Reshaping a nanobody against a Hymenobacter Hpt domain

The target is an Hpt domain-containing protein from Hymenobacter: MNPQFFIRPSSMHIGQLITATMGPPAPVHYDFSGLGKLAHDAGFVREIQHMFIDRVPGQLVQLETAIEAGDWTSIAHQAHSLKATFGNLCIEPGLGLLKEMEVIAYQHRDKLELRAILLGVAEAAEAVLGIFRQELGRAA

The starting nanobody, numbered sequentially along its chain, is: QVQLQESGGGLVQAGGSLRLSCAASGNTSSLYVMGWYRQAPGKEREFVAAIATRGITVYADSVKGRFTISRDNAKNTVYLQMNSLKPEDTAVYYCASLSSKYWGQGTQVTVSS

The two are predicted to dock like this:
Amino acid sequence: MNPQFFIRPSSMHIGQLITATMGPPAPVHYDFSGLGKLAHDAGFVREIQHMFIDRVPGQLVQLETAIEAGDWTSIAHQAHSLKATFGNLCIEPGLGLLKEMEVIAYQHRDKLELRAILLGVAEAAEAVLGIFRQELGRAA
Amino acid sequence: QVQLQESGGGLVQAGGSLRLSCAASGNTSSLYVMGWYRQAPGKEREFVAAIATRGITVYADSVKGRFTISRDNAKNTVYLQMNSLKPEDTAVYYCASLSSKYWGQGTQVTVSS
Repeated sequence: MNPQFFIRPSSMHIGQLITATMGPPAPVHYDFSGLGKLAHDAGFVREIQHMFIDRVPGQLVQLETAIEAGDWTSIAHQAHSLKATFGNLCIEPGLGLLKEMEVIAYQHRDKLELRAILLGVAEAAEAVLGIFRQELGRAA
Repeated sequence: QVQLQESGGGLVQAGGSLRLSCAASGNTSSLYVMGWYRQAPGKEREFVAAIATRGITVYADSVKGRFTISRDNAKNTVYLQMNSLKPEDTAVYYCASLSSKYWGQGTQVTVSS
């Protein structure tokens, strides 16, 4: 018994990207130098890693929802919040993509451009999430 | 410190095909999301298509089904296969890095009726 609603077949939602096992992760840079002396405190680093795992997937879904709705204020807010998190962990090129997303939201440019940028942010986030989950699983 | 070089533009009859190439050189490790934009005379530059590192794509509605973006990460090259070309597709096509604000010089595509 098939439902009679139209489904758009050509896009993958960010929640699926973050929660699904996808082939090899994209290359990513990150480091803990932004934490100063606390970068050498293993317990503090684990807390930061847990915070990233707990919050970033939901923030990306919220950002996707805002982009699909054309909600420029919410896009700017969510991108700014993620930018702070990525900045603290020196995640590149994810941080650069989030900076550009804020510019586009301020300018009310093209939401398709924002969707393309969001794919890159999601690839960077997925790579970091995979690393952090593996490291925390091994240490636990 | 990234250089983008487009090629493959030209003159083609309506209904024809062209394949654009964008070769990236320099420090290419940061080229997560690559894309194509176009600018017709007297119009603003518009988004055409983009592709992320792992191959997921986004297309403008006006080109979906006719254009295909692809990339070869080993060659640091992005392609735009343009089929079923229309006079409305006439524009200068620019390759760009969406993450790092690098742009190519542009390549002219002219579709005659």

All the structures are models, and every effect on binding is predicted from them rather than measured.

If you make Y32→G/L98→F in the starting binder, our initial reference, predicted binding goes down. Y32, in CDR1, lies against the target's A26, P27, P93, L97, G120, E123 and A124, and hydrogen-bonds to the P27 backbone. Glycine keeps no steady contact there. In CDR3, L98 rests on the target's I117, whereas phenylalanine only grazes L97. The binder's framework R45 picks up a salt bridge to E113, but that apparently cannot pay for the lost packing.

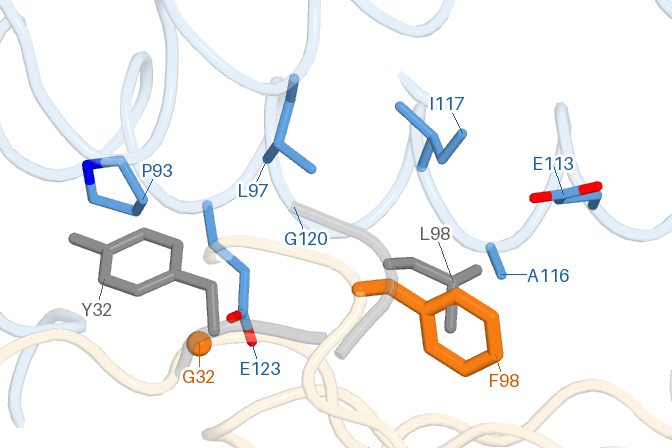
Y32→G/L98→F near the target's P93, L97 and I117, with old side chains in gray, new ones in orange and target residues in blue. These views use one predicted model apiece and draw its polar contacts as dashes; a bond that most other predictions lack is treated as absent in the text.

The likely effect of T53→I/R54→N is that binding gets much weaker. The model finds no reliable placement for this candidate, so we can only read what it gives up in CDR2. T53 hydrogen-bonds to the target's E123, which an isoleucine side chain cannot do. R54 forms a salt bridge with E126 and hydrogen-bonds to the backbone of G23 and P24, and asparagine has neither its charge nor its reach.

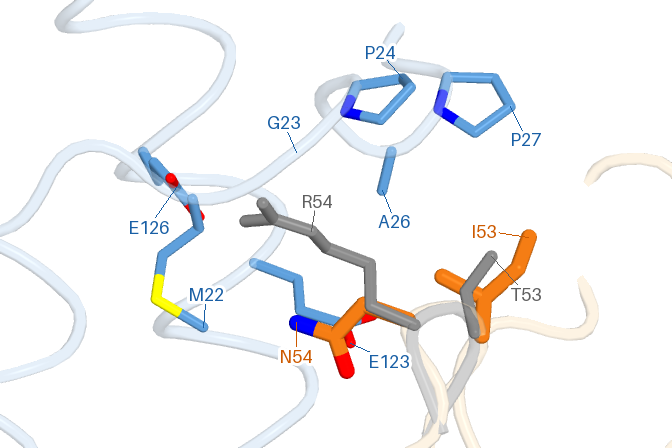
T53→I/R54→N laid onto the reference pose, beside the target's G23, P24, E123 and E126.

The next candidate carries A52→I/I56→Y/S99→F and is predicted to bind far less well than the reference. It too has no trustworthy pose. In the reference, the binder's A52 just brushes the target's L119 and E123, I56 sits on L17 and L119, and S99 meets L97. Every change adds bulk, so crowding is plausible, though we cannot say where.

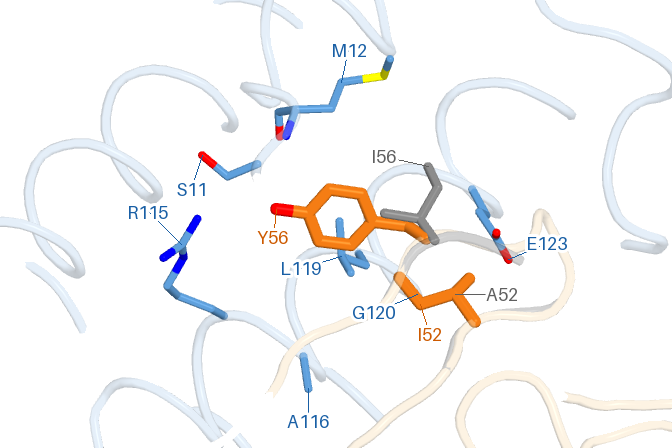
A52→I and I56→Y laid onto the reference pose, near the target's L119, G120 and E123.

What T28→I/T53→Y does in the model is boost binding, and this candidate becomes the reference. The binder's T28 had no steady partner, while isoleucine reaches the target's P27. Tyrosine at 53 gives up threonine's side-chain hydrogen bond to E123, keeps the backbone one, and extends its packing from A26 to P27. Proline offers a good nonpolar surface for aliphatic and aromatic side chains alike, so covering this loop probably explains the gain, with the credit shared between the changes.

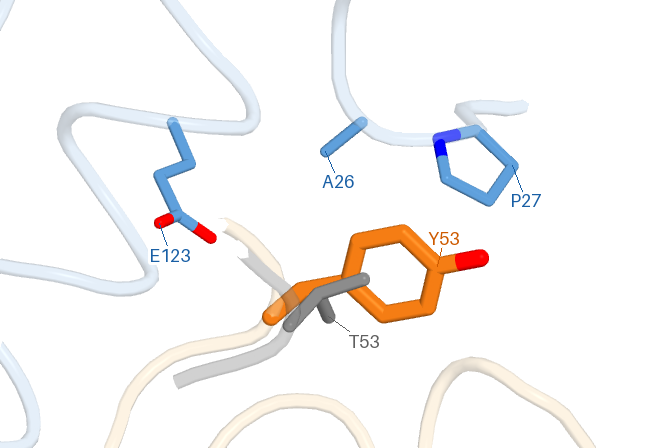
T53→Y with the target's A26, P27 and E123.

If you make R54→D/S99→T, predicted binding drops sharply. Aspartate keeps the backbone hydrogen bond to the target's E123, but loses the E126 salt bridge and the bonds to G23 and P24. It also puts a negative charge beside E123. Threonine at 99 actually meets the target's L97 more fully than serine did, so I suspect the charge reversal.

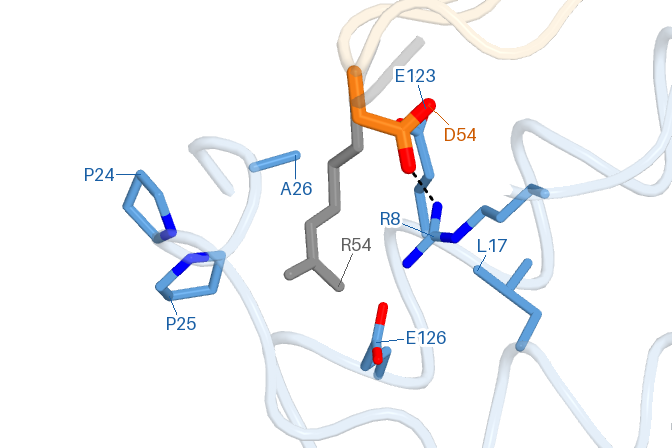
R54→D with the target's P24, E123 and E126.

The likely effect of I56→S/S99→L is that binding gets stronger, and both changes go into the reference. The binder's S99 was by now only skimming the target's L97, whereas leucine settles against both G96 and L97. A hydrophobic side chain suits that stretch of helix, where glycine leaves room to approach. Serine at 56 lets go of the target's L17 but stays on L119. The leucine is the easier gain to rationalize, and the contacts do not show whether the serine helps or is merely tolerated.

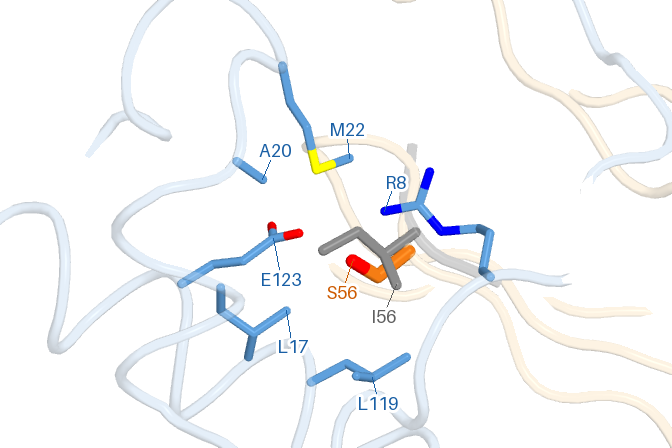
I56→S with the target's L17 and L119.

With Y53→T/R54→S/V58→I, the candidate is predicted to fall far short of the reference. Threonine and serine both hydrogen-bond to the target's E123, but the tyrosine's packing on A26 and P27 is gone, as are the arginine's links to G23 and E126. Isoleucine at 58 keeps the valine's contacts with R115, A116 and L119 and loses L112. Extra hydrogen bonds to E123 seem a poor substitute for holding the target's loop and pairing with E126.

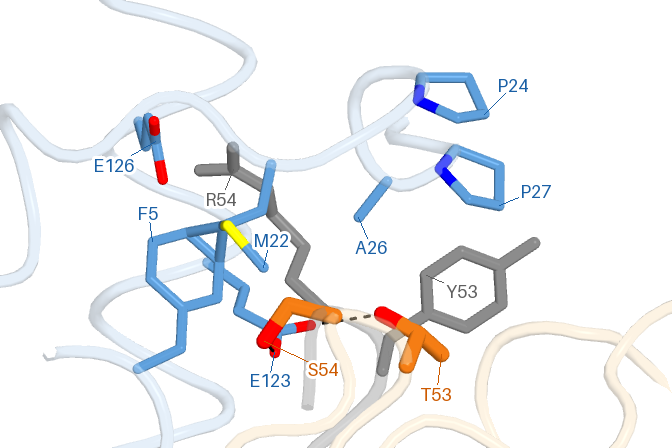
Y53→T/R54→S with the target's A26, P27, E123 and E126.

What V58→L/L99→E does is reduce predicted binding. Leucine at 58 stays on the target's L112, R115 and A116 but slips off L119, and elsewhere the binder's I28 leaves P27. Glutamate at 99 still touches G96 and L97, but now brings a carboxylate to a nonpolar patch, probably at a cost in shed water. Either change could be responsible.

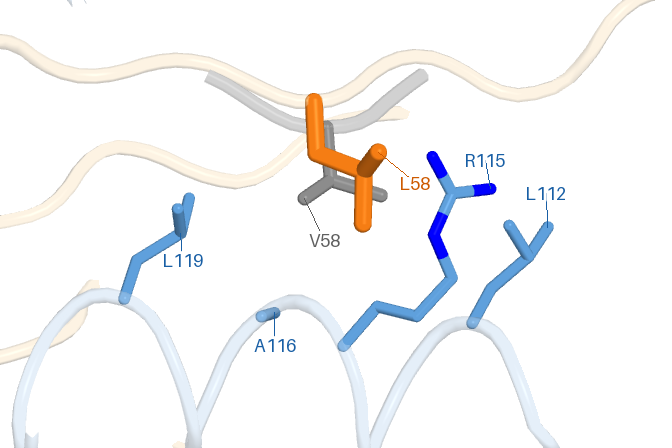
V58→L with the target's L112, R115, A116 and L119.

If you make S29→F/A52→S/S100→G, predicted binding goes up, and this becomes the reference. The binder's S29 touched only the target's P93, while phenylalanine spreads across P27, V28, H29, E92 and P93, bridging two target loops. Serine at 52 trades alanine's contact with L119 for a hydrogen bond to E123, with little added bulk. Glycine at 100 hardly reaches the target's E100. The binder's R54 also gains a hydrogen bond to the M22 backbone, while V58 loses L119. The ring and the new hydroxyl look like the useful additions, although neither is tested alone.

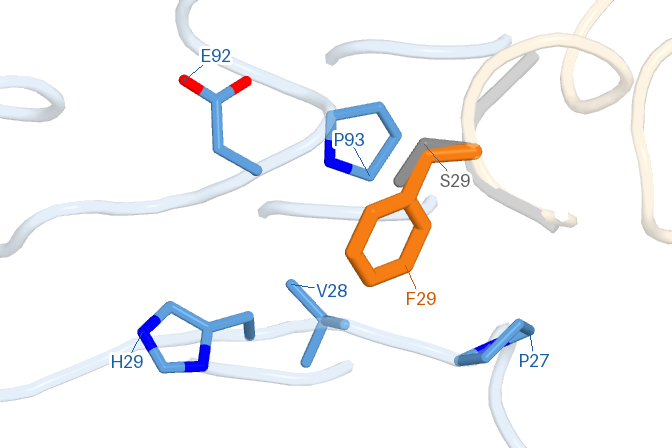
S29→F with the target's P27, V28, H29, E92 and P93.

The likely effect of Y53→F/K101→G is that binding gets neither stronger nor weaker, so the reference stands. Phenylalanine reproduces the tyrosine's packing on the target's A26 and P27 and its backbone hydrogen bond to E123, suggesting that the hydroxyl is dispensable. The binder's K101 lies against the target's E100 but also near the like-charged R109. Glycine gives up most of that contact along with the repulsion, and the two may cancel.

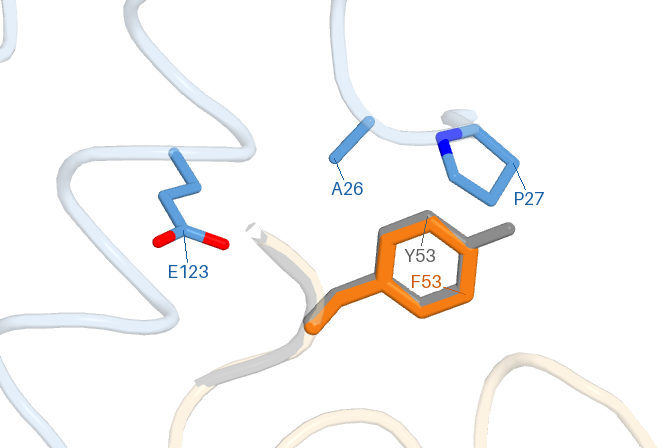
Y53→F with the target's A26, P27 and E123.

Another candidate carries Y53→F/R54→D and is predicted to bind much more poorly than the reference, with no dependable pose. Since phenylalanine at 53 has just been tolerated, suspicion falls on the aspartate. It replaces an arginine that bonds to the target backbone at M22, G23 and P24 and pairs with E126, and it offers an acid to a site that is already acidic.

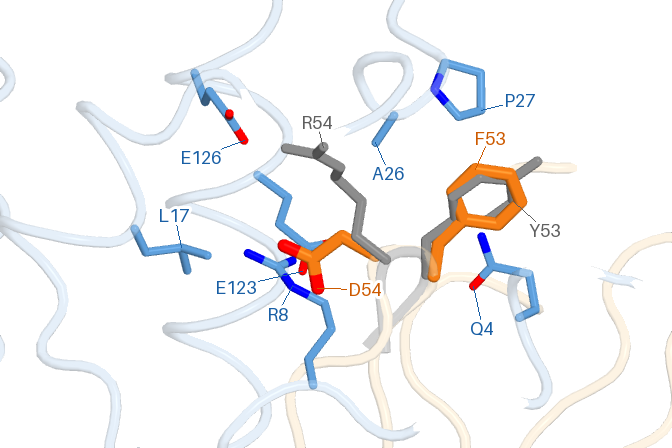
Y53→F/R54→D laid onto the reference pose, near the target's A26, P27, E123 and E126.

What Y32→R/R54→F/V58→P does is cut predicted binding severely. The model cannot settle on a pose, so any explanation rests on the old contacts. Arginine at 32 would bring charge to the largely nonpolar surface around the target's P27, P93 and A124. Phenylalanine at 54 cannot make the arginine's polar side-chain bonds, and proline at 58 may distort the binder strand facing L112, R115 and A116.

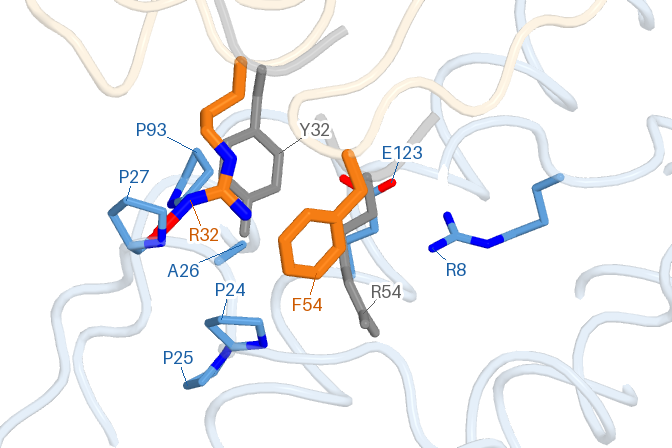
Y32→R/R54→F near the target's P24, P27, P93 and E123.

If you make S52→K/S56→N/V58→H, predicted binding falls steeply, again without a credible pose. In the reference, these compact binder residues sit close to a target helix, with S52 bonding to E123, S56 on L119, and V58 on L112, R115 and A116. Lysine might seem a natural partner for E123, but it may be too long for the space. All three replacements are larger, and their effects cannot be separated.

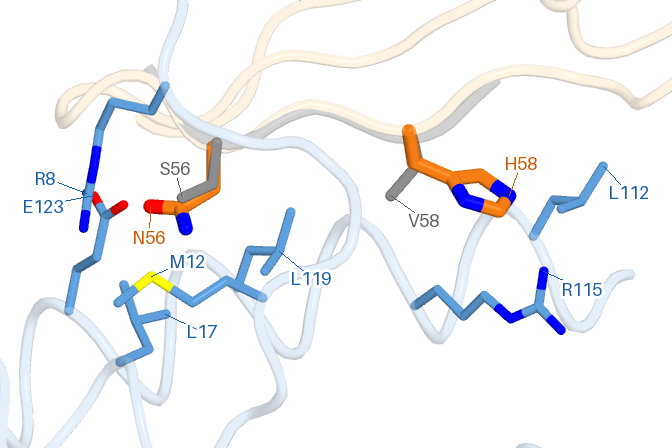
S56→N and V58→H laid onto the reference pose, near the target's L112, R115 and L119.

The likely effect of V33→A/L98→R is that binding gets much weaker. The binder's V33 sits against the target's L97 and A116, which alanine can only skim. Arginine at 98 abandons I117 and makes glancing contact with G96, L97 and E100, forming no salt bridge. The neighboring L99 shifts from G96 and L97 over to E113, A116 and I117. It looks as though CDR3 rearranges to cover the vacated hydrophobic surface and loses its own footing.

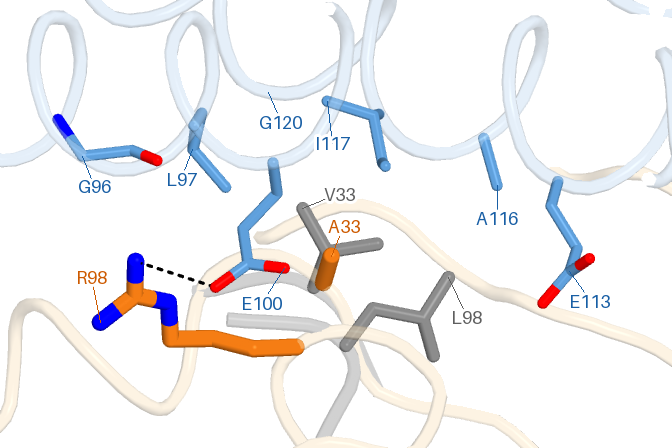
V33→A/L98→R with the target's L97, E100, A116 and I117.

The candidate with Y32→V/L99→Y is predicted to roughly match the reference, which stays in place. Valine at 32 keeps the target's P27 and P93, but loses A26, G120, A124 and the hydrogen bond to the P27 backbone. Tyrosine at 99 holds on to G96 and L97, reaches P93 and hydrogen-bonds to E92. A gain at one position may be offsetting a loss at the other.

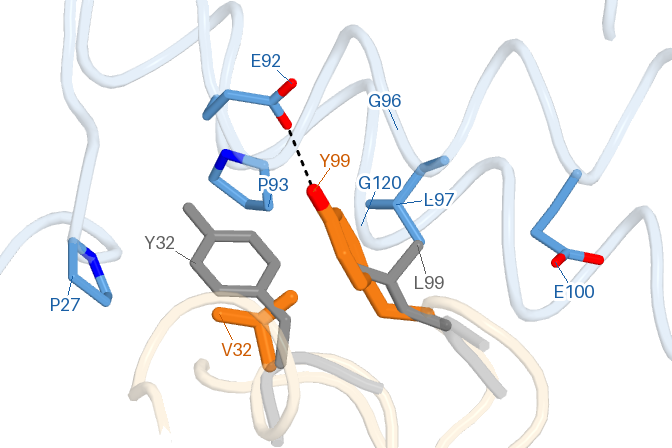
Y32→V/L99→Y with the target's P27, E92, P93, G96 and L97.

The best design overall carries T28→I/S29→F/A52→S/T53→Y/I56→S/S99→L/S100→G. It has a confidently modelled interface and is predicted to bind far better than the starting nanobody.

Its sequence is: QVQLQESGGGLVQAGGSLRLSCAASGNIFSLYVMGWYRQAPGKEREFVAAISYRGSTVYADSVKGRFTISRDNAKNTVYLQMNSLKPEDTAVYYCASLLGKYWGQGTQVTVSS

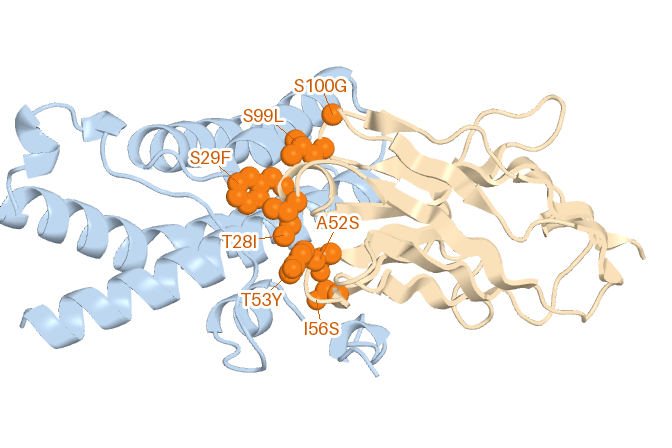
The final complex, with the target in pale blue, the binder in pale orange and the side chains that differ from the start as orange spheres.

For this target, the predictions favor broad nonpolar coverage of the loops around its P27 and P93. The binder supplies that with isoleucine at 28, phenylalanine at 29, tyrosine at 32 and either tyrosine or phenylalanine at 53. Valine at 32 holds up when paired with tyrosine at 99. The target's helical surface at L97, A116 and I117 is well served by the binder's V33, L98 and L99. Framework Y37 and F47 meet the target around L112 and E113, though neither is varied here.

At the target's acidic E123 and E126, the predictions favor arginine at binder position 54, with a small hydrogen-bonding serine at 52. Every candidate that replaces that arginine is predicted to bind far worse, albeit always alongside other changes. Position 56 can be as small as serine, and no candidate that replaces valine at 58 keeps up with its reference. The changes to avoid, judging from these combinations, are an acid at 54, bulky side chains at 52, 56 or 58, charges at 32, 98 or 99, and stripping 32 or 33 down to glycine or alanine.